# Minibinder design against a Bacillota inorganic diphosphatase

The target was an inorganic diphosphatase from Bacillota, an enzyme that hydrolyses pyrophosphate to phosphate. Its site for the binder combined an aromatic patch with a largely acidic surface containing a few basic residues.

Target sequence, possibly one domain of the protein: MKKFTVNVKIDRPIGYKDEFGTVYPVNYGFVEGVIAGDGEEQDVYIISKEINEELVVFEGEVVAVIYRKDDIEDKWVATKIGEKLSRKEIKKSVEFLEQYFDSEIKMLE

Starting design, a 63-residue minibinder: NEEDDRELREVEQEIRFYIRMLRQARRRGGRSSRRLVMILMRILLILLRRRNKVIRRMRRAAQ

A model of the two together, with the target as the first chain:
Amino acid sequence: MKKFTVNVKIDRPIGYKDEFGTVYPVNYGFVEGVIAGDGEEQDVYIISKEINEELVVFEGEVVAVIYRKDDIEDKWVATKIGEKLSRKEIKKSVEFLEQYFDSEIKMLE
Amino acid sequence: NEEDDRELREVEQEIRFYIRMLRQARRRGGRSSRRLVMILMRILLILLRRRNKVIRRMRRAAQ
């Protein structure tokens, strides 16, 4: 699977606090019209060294897929078009949620 | 619709149940409580995803 551009709608911006005590350190949202493995719209982490503000929408490039071995839904990682992210940077940024799952990061080419 | 409303109520009821258990486990502390917190957080995150899916479906139907 190769890198591709998406438009993401943000439903959990940076700083969002859920009722479980989790604070989102990155913008998190979904891609309308793209159906994930669970039959609902595809969820996306927005990870960028240059984005530290709350977003409502984001046009970016999907650079990695996170597979949860104990779940049928995968997650996409999008960043600014042309931005370079390492696997380590992605792992650190998503650990706030992925620590609870058995997940694997696959970098796209 | 009526089925989506029922599903939303059911998932929210489960979330309330597991949040109470999470809060109790966090107050106790210790190693056994940490394992329970990890299990409860996984359950709650799955339920949160399910709640969000129902909400998104309801929003699409309202368009």

At the start, helix 2 of the binder supplied most of the interface. Its hydrophobic side chains covered target F20, L97, Y100 and F101, while basic residues further along reached target D11, E40, E41, D43 and E73. Helix 1 also met target F20.

Every structure described here, and every gain, loss or lack of change in binding, was computed rather than measured. Each mutant was made from and compared with the working design, meaning the best design up to that point.

## 1. N52L

N52L came out as a far looser predicted binder than the starting design and was dropped. Binder N52, on helix 2, had only grazed target R12. With leucine there, the complex could not be modelled reliably. So faint an original contact did not explain so large a loss.

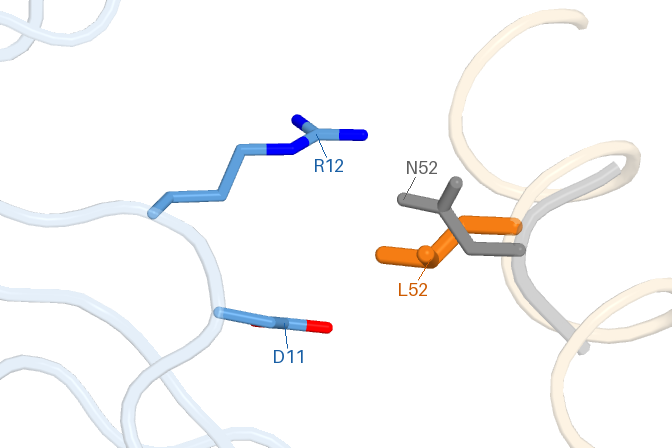
N52L near target D11 and R12, with the old side chain in gray, the new one in orange and target residues in blue. These views use one predicted model apiece and draw its polar contacts as dashes; the text follows the consensus of the predictions, so the two can differ.

## 2. L48F

For the L48F mutant, the predicted strength of binding shrank, and leucine stayed. Binder L48, on helix 2, had rested against target R12 and F20. The mutant gave no dependable binding arrangement, so it could only be inferred that a rigid ring suited this space less well than the smaller leucine.

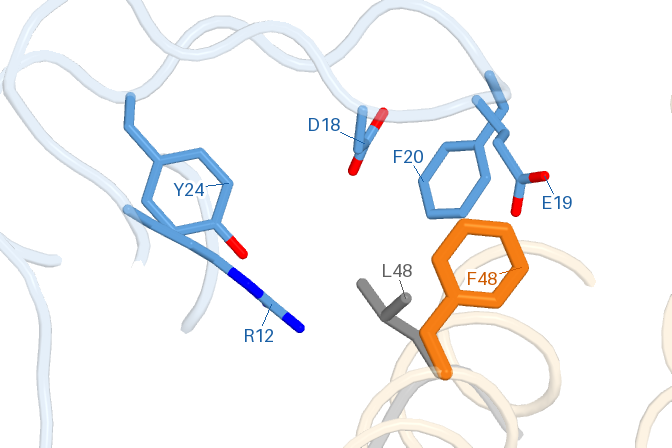
L48F with target R12, D18, E19, F20 and Y24.

## 3. R42K

Predicted engagement of the target intensified with R42K, which became the working design. On helix 2, binder R42 had formed a salt bridge with target D70, lain against D70 and F101, and hydrogen-bonded to the Y100 backbone. Lysine kept the salt bridge, gave up the hydrogen bond and packed against both Y100 and F101. Its slimmer tip may have fitted better beside the rings while still delivering a positive charge.

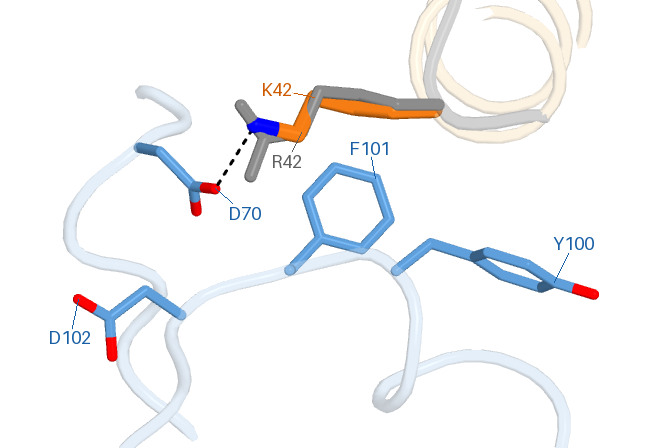
R42K with target D70, Y100, F101 and D102.

## 4. L44R

L44R was a much worse binder by prediction and was discarded. Binder L44, on helix 2, had been part of the hydrophobic cluster around target F20. No trustworthy model of the mutant complex emerged. A plausible cost was placing a charged group, which is normally well hydrated, in that nonpolar cluster.

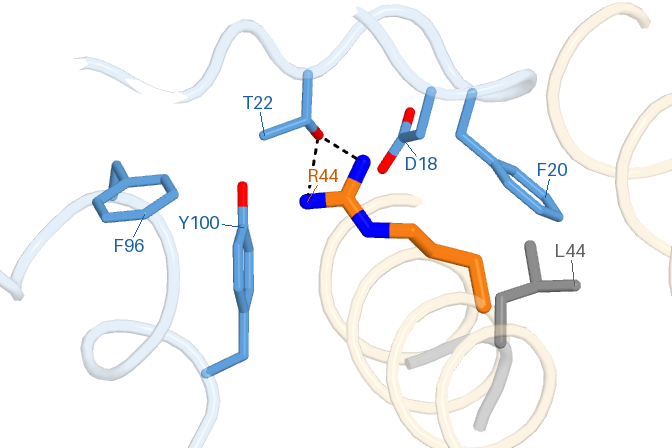
L44R with target D18, F20, T22, F96 and Y100.

## 5. K42Q

K42Q was expected to bind far more weakly than the working design and was not kept. Binder K42 had paired with target D70 while lying against Y100 and F101. Glutamine offered a fairly long polar side chain but no charge, which pointed to the missing salt bridge as a cause, although the mutant's placement was too uncertain to check.

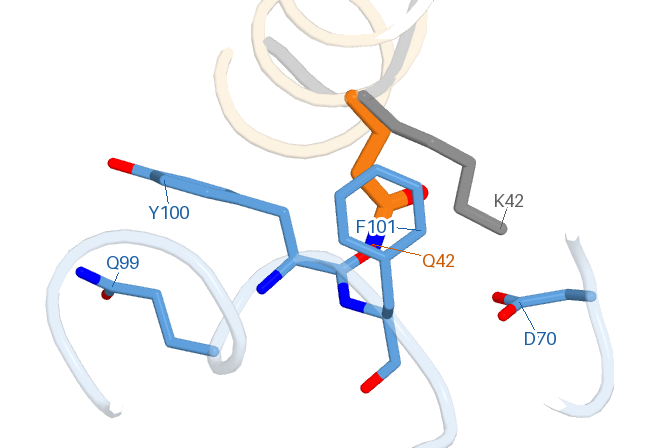
K42Q laid onto the earlier design's pose, with target D70, Q99, Y100 and F101.

## 6. K42N

K42N came out as a far looser predicted binder, so lysine remained. Again there was no reliable complex to inspect. Asparagine lacked the charge to pair with target D70 and probably the reach to cover Y100 and F101. Together, the variants at binder position 42 suggested a need for a long, positive side chain.

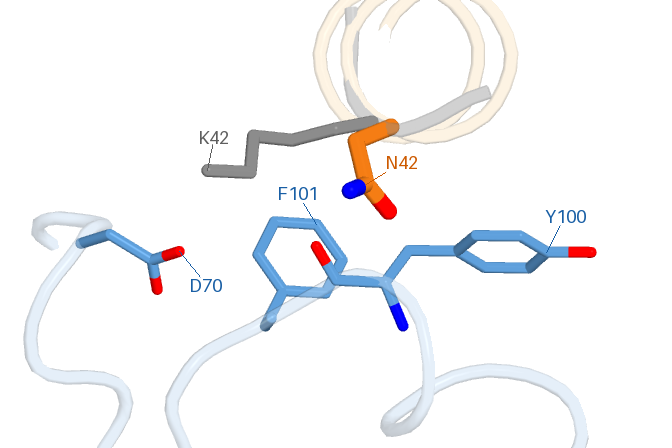
K42N laid onto the earlier design's pose, with target D70, Y100 and F101.

## 7. R56F

For R56F, computed binding strength fell sharply, and the substitution was dropped. Binder R56, late in helix 2, had formed salt bridges with target D11 and D43 and leaned on F30. The mutant could not be placed with confidence. Any aromatic contact that phenylalanine might have offered F30 apparently could not replace the pairing with the acids.

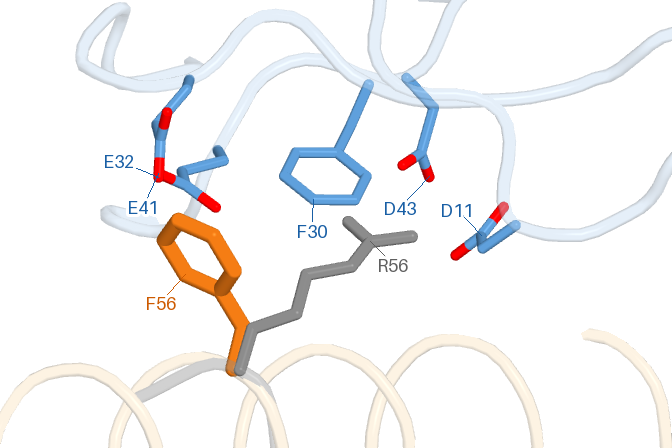
R56F superimposed on the earlier design's pose, with target D11, F30 and D43.

## 8. K53Y

Modelled engagement of the target waned greatly with K53Y, which was set aside. In the working design, K53 on helix 2 sat in an acidic pocket, bridging to target D38, D43 and E73, touching E40 and hydrogen-bonding to the E41 backbone. The mutant yielded no credible complex. A bulky, neutral tyrosine presumably left the clustered carboxylates without their countercharge.

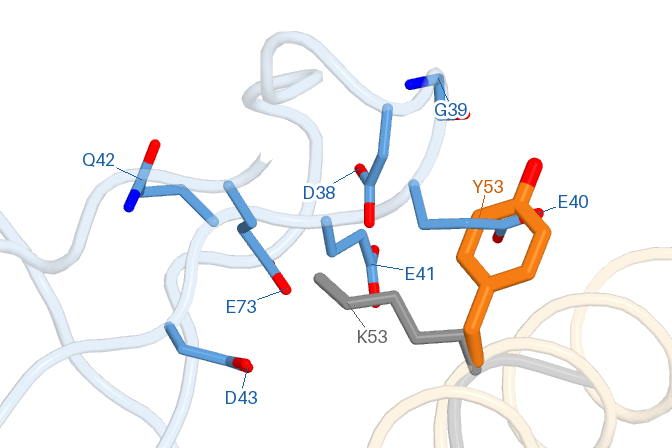
K53Y laid onto the earlier design's pose, with target D38, E40, E41, D43 and E73.

## 9. K53R

K53R was a much worse binder by prediction, and lysine was retained. Arginine preserved the charge that binder K53 had offered target D38, D43 and E73, yet no dependable complex resulted. Charge alone therefore seemed insufficient. The pocket may have accepted the compact ammonium group of lysine while excluding both a broad guanidinium group and a ring.

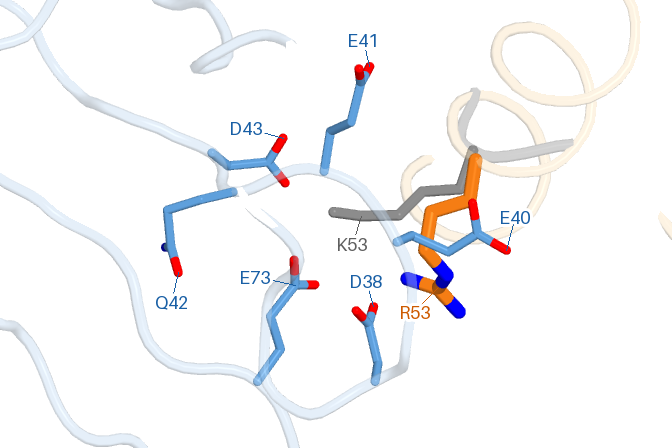
K53R superimposed on the earlier design's pose, with target D38, E40, E41, D43 and E73.

## 10. L45W

L45W was expected to bind far more weakly than the working design and was discarded. Binder L45, on helix 2, lay at the centre of the hydrophobic interface, against target F20, L97, Y100 and F101. The mutant's binding mode was unresolved, but so enclosed a position probably had no room for an indole ring.

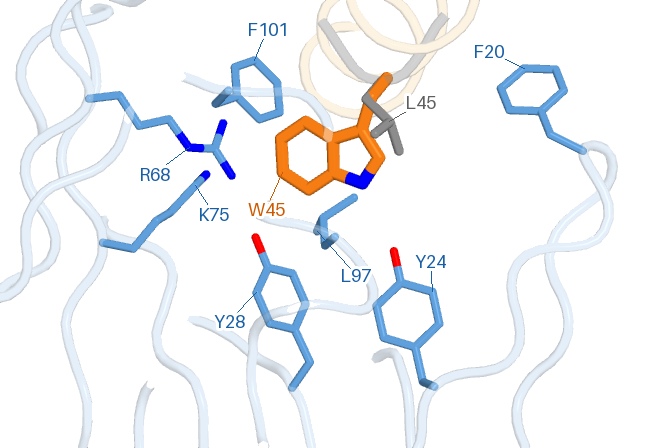
L45W with target F20, Y24, Y28, L97 and F101.

## 11. L48D

L48D came out as a far tighter predicted binder, making R42K/L48D the working design. Where leucine had simply rested against target R12 and F20, aspartate formed a salt bridge with R12 and still touched F20. On helix 1, binder I19 gained contact with target E19, and binder L22 with target F20. The new charge pair and added packing seemed to outweigh any repulsion from nearby target D18 and E19.

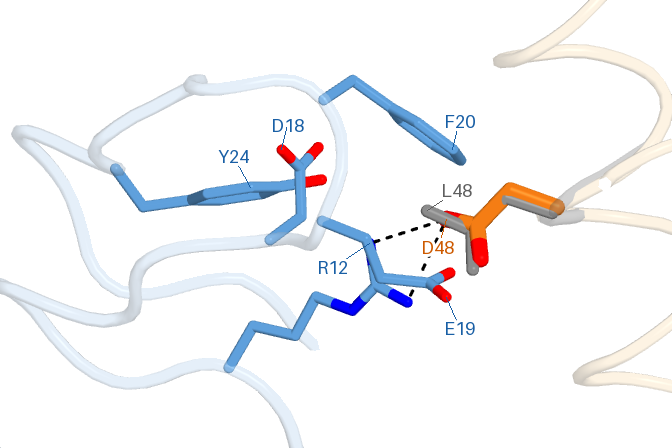
L48D with target R12, D18, E19, F20 and Y24.

## 12. D48Y

For D48Y, predicted binding strength dropped steeply, and aspartate stayed. Tyrosine lay against target R12, D18 and F20 and hydrogen-bonded to Y16, but the salt bridge to R12 was gone. Target E19 also lost its packing with binder I19 and its salt bridge with binder R51. The ring's new contacts appeared to be a poor exchange for these.

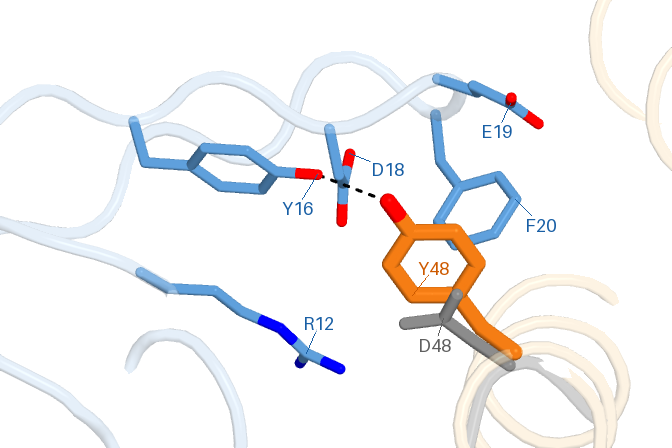
D48Y with target R12, Y16, D18, E19 and F20.

## 13. N52L

Predicted engagement persisted essentially unchanged when N52L was made in R42K/L48D, and the substitution was not adopted. Leucine turned a glancing contact with target R12 into fuller packing. Binder I15 and K42 gained packing with target F20 and D70, respectively, while binder I46 lost contact with target D71.

The same substitution had been very damaging in the starting design, so its effect depended on the background. Binder D48 may have steadied this region by holding target R12, but the backgrounds also differed at position 42.

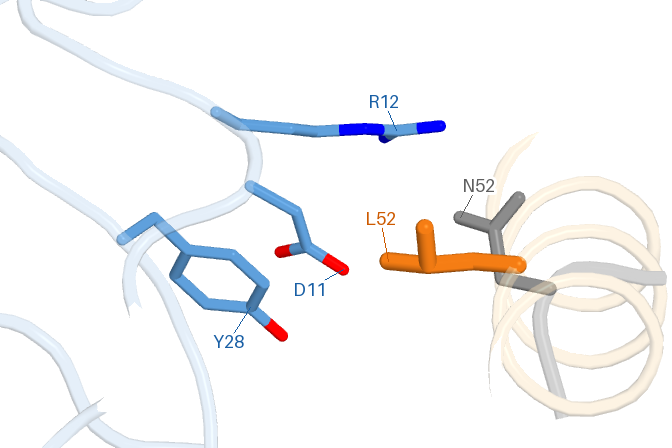
N52L with target D11, R12 and Y28.

## 14. R49E

R49E brought no appreciable change in predicted binding and was not carried forward. Binder R49, on helix 2, had paired with target D71 and E73 while sitting close to the positive R68 and K75. Glutamate reversed this, pairing with R68 and K75 while sitting close to the acids. On this mixed patch, either charge seemed to meet a similar balance of attraction and repulsion.

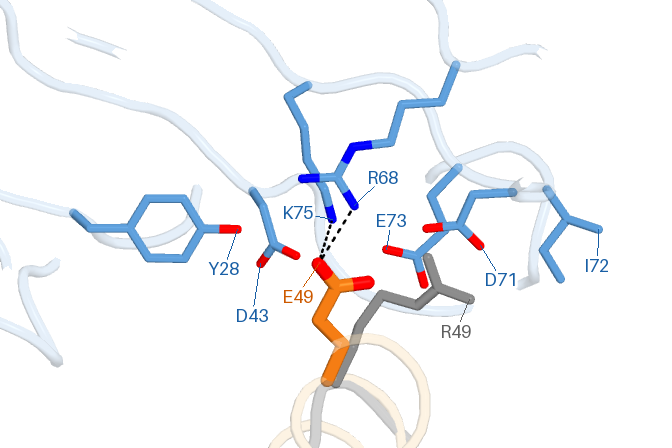
R49E with target R68, D71, E73 and K75.

## 15. R60K

R60K was expected to bind about as tightly as the working design, which stayed as it was. Near the end of helix 2, binder R60 had formed a salt bridge with target E41. Lysine kept it and added packing and a salt bridge with target E32. The addition brought no evident benefit, perhaps because charge pairs at an interface rim compete with water.

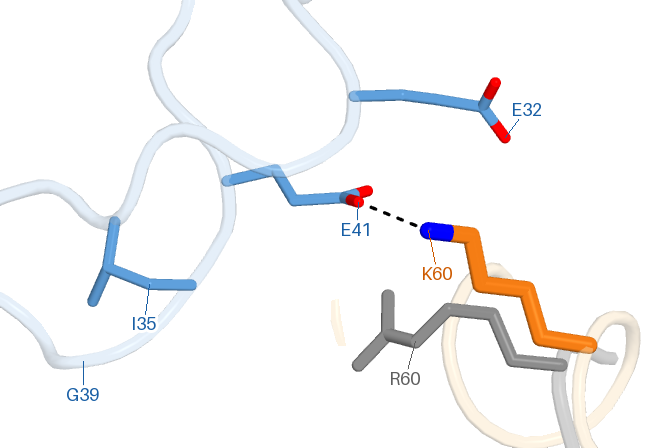
R60K with target E32, I35, G39 and E41.

## 16. M21E

M21E came out on par with the working design in predicted binding and was not kept. Neither methionine nor glutamate at this helix 1 position made lasting contact with the target, consistent with the neutral result.

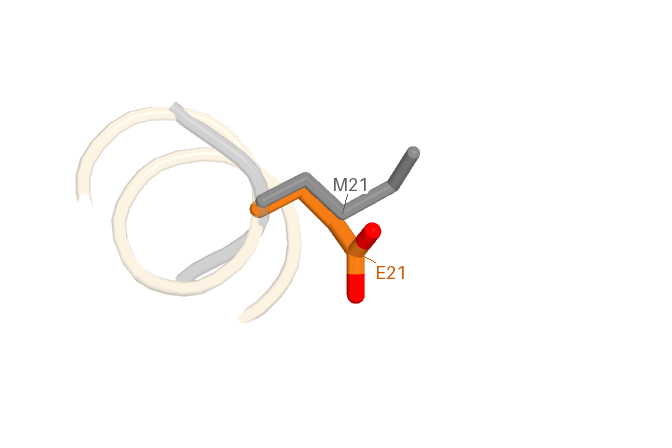
M21E, with no target residue close enough to be drawn.

## 17. D48W

For D48W, computed binding strength declined, and aspartate was again retained. Tryptophan lay against target E19 and F20 but could not form the salt bridge with R12. Binder I19 and R51 lost their contacts with target E19, and binder L22 lost target F20. New packing of binder M38 against target Q99 and a salt bridge from binder R56 to target E41 apparently did not compensate. The setback was smaller than with tyrosine, so bulk alone did not account for the results here.

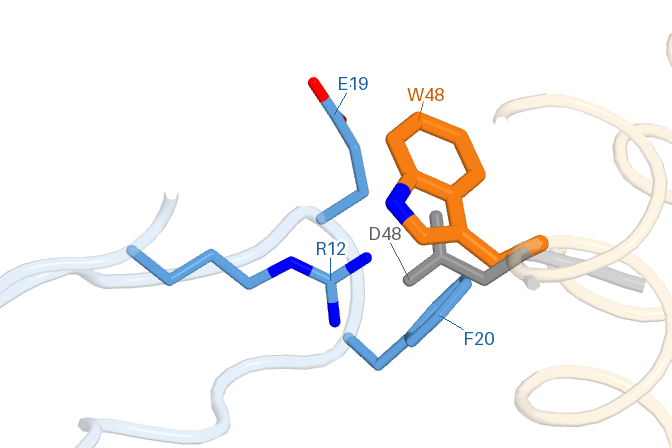
D48W with target R12, E19 and F20.

## 18. I46K

Modelled engagement of the target held about steady with I46K, which was not adopted. Like isoleucine, lysine at this helix 2 position touched target D71 and F101, and it added a hydrogen bond to the D70 backbone. Its aliphatic stem probably stood in for isoleucine, with little net gain from the polar tip.

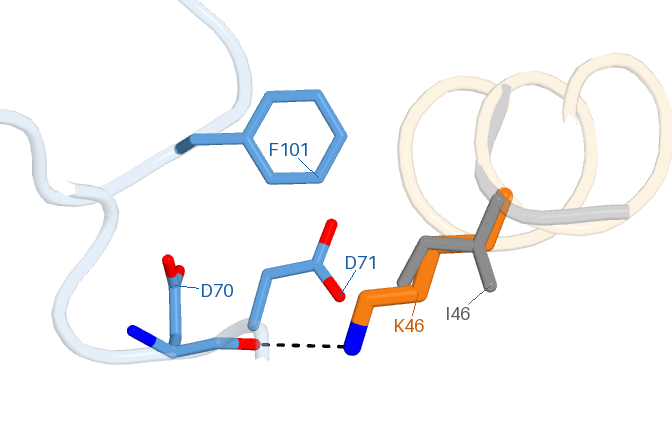
I46K with target D70, D71 and F101.

## The final design and what the target wanted

The best design overall was R42K/L48D, from mutant 11. It was predicted to bind far better than the starting design, and its interface was modelled with confidence.

Final sequence: NEEDDRELREVEQEIRFYIRMLRQARRRGGRSSRRLVMILMKILLILDRRRNKVIRRMRRAAQ

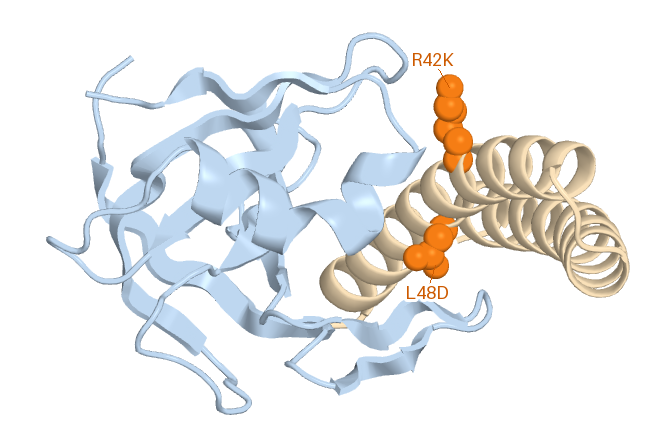
The whole final complex, with the target in pale blue, the binder in pale orange and the side chains changed by R42K/L48D as orange spheres.

The predictions favored a helix that covered the aromatic patch with moderately sized hydrophobic side chains. Binder M38, M41, L44 and L45 lay across target F20, L97, Y100 and F101, while binder I19, L22 and R26 met F20 from helix 1. Leucine was strongly preferred over arginine at binder position 44 and over tryptophan at 45.

Around that core, they favored specific charge pairs. These were aspartate at binder position 48 for target R12, lysine at 42 for target D70, lysine at 53 for the acidic pocket around target E73, and arginine at 56 for target D11 and D43. Binder R51, R57 and R60 added salt bridges to target E19, E40 and E41, respectively. Binder positions 21, 46, 49 and 60 each tolerated the one alternative tried, and 52 accepted leucine only in the R42K/L48D background.

By these predictions, the binder choices to avoid were aromatic rings at 45, 48, 53 and 56, neutral amides at 42, and arginine at 44 or 53.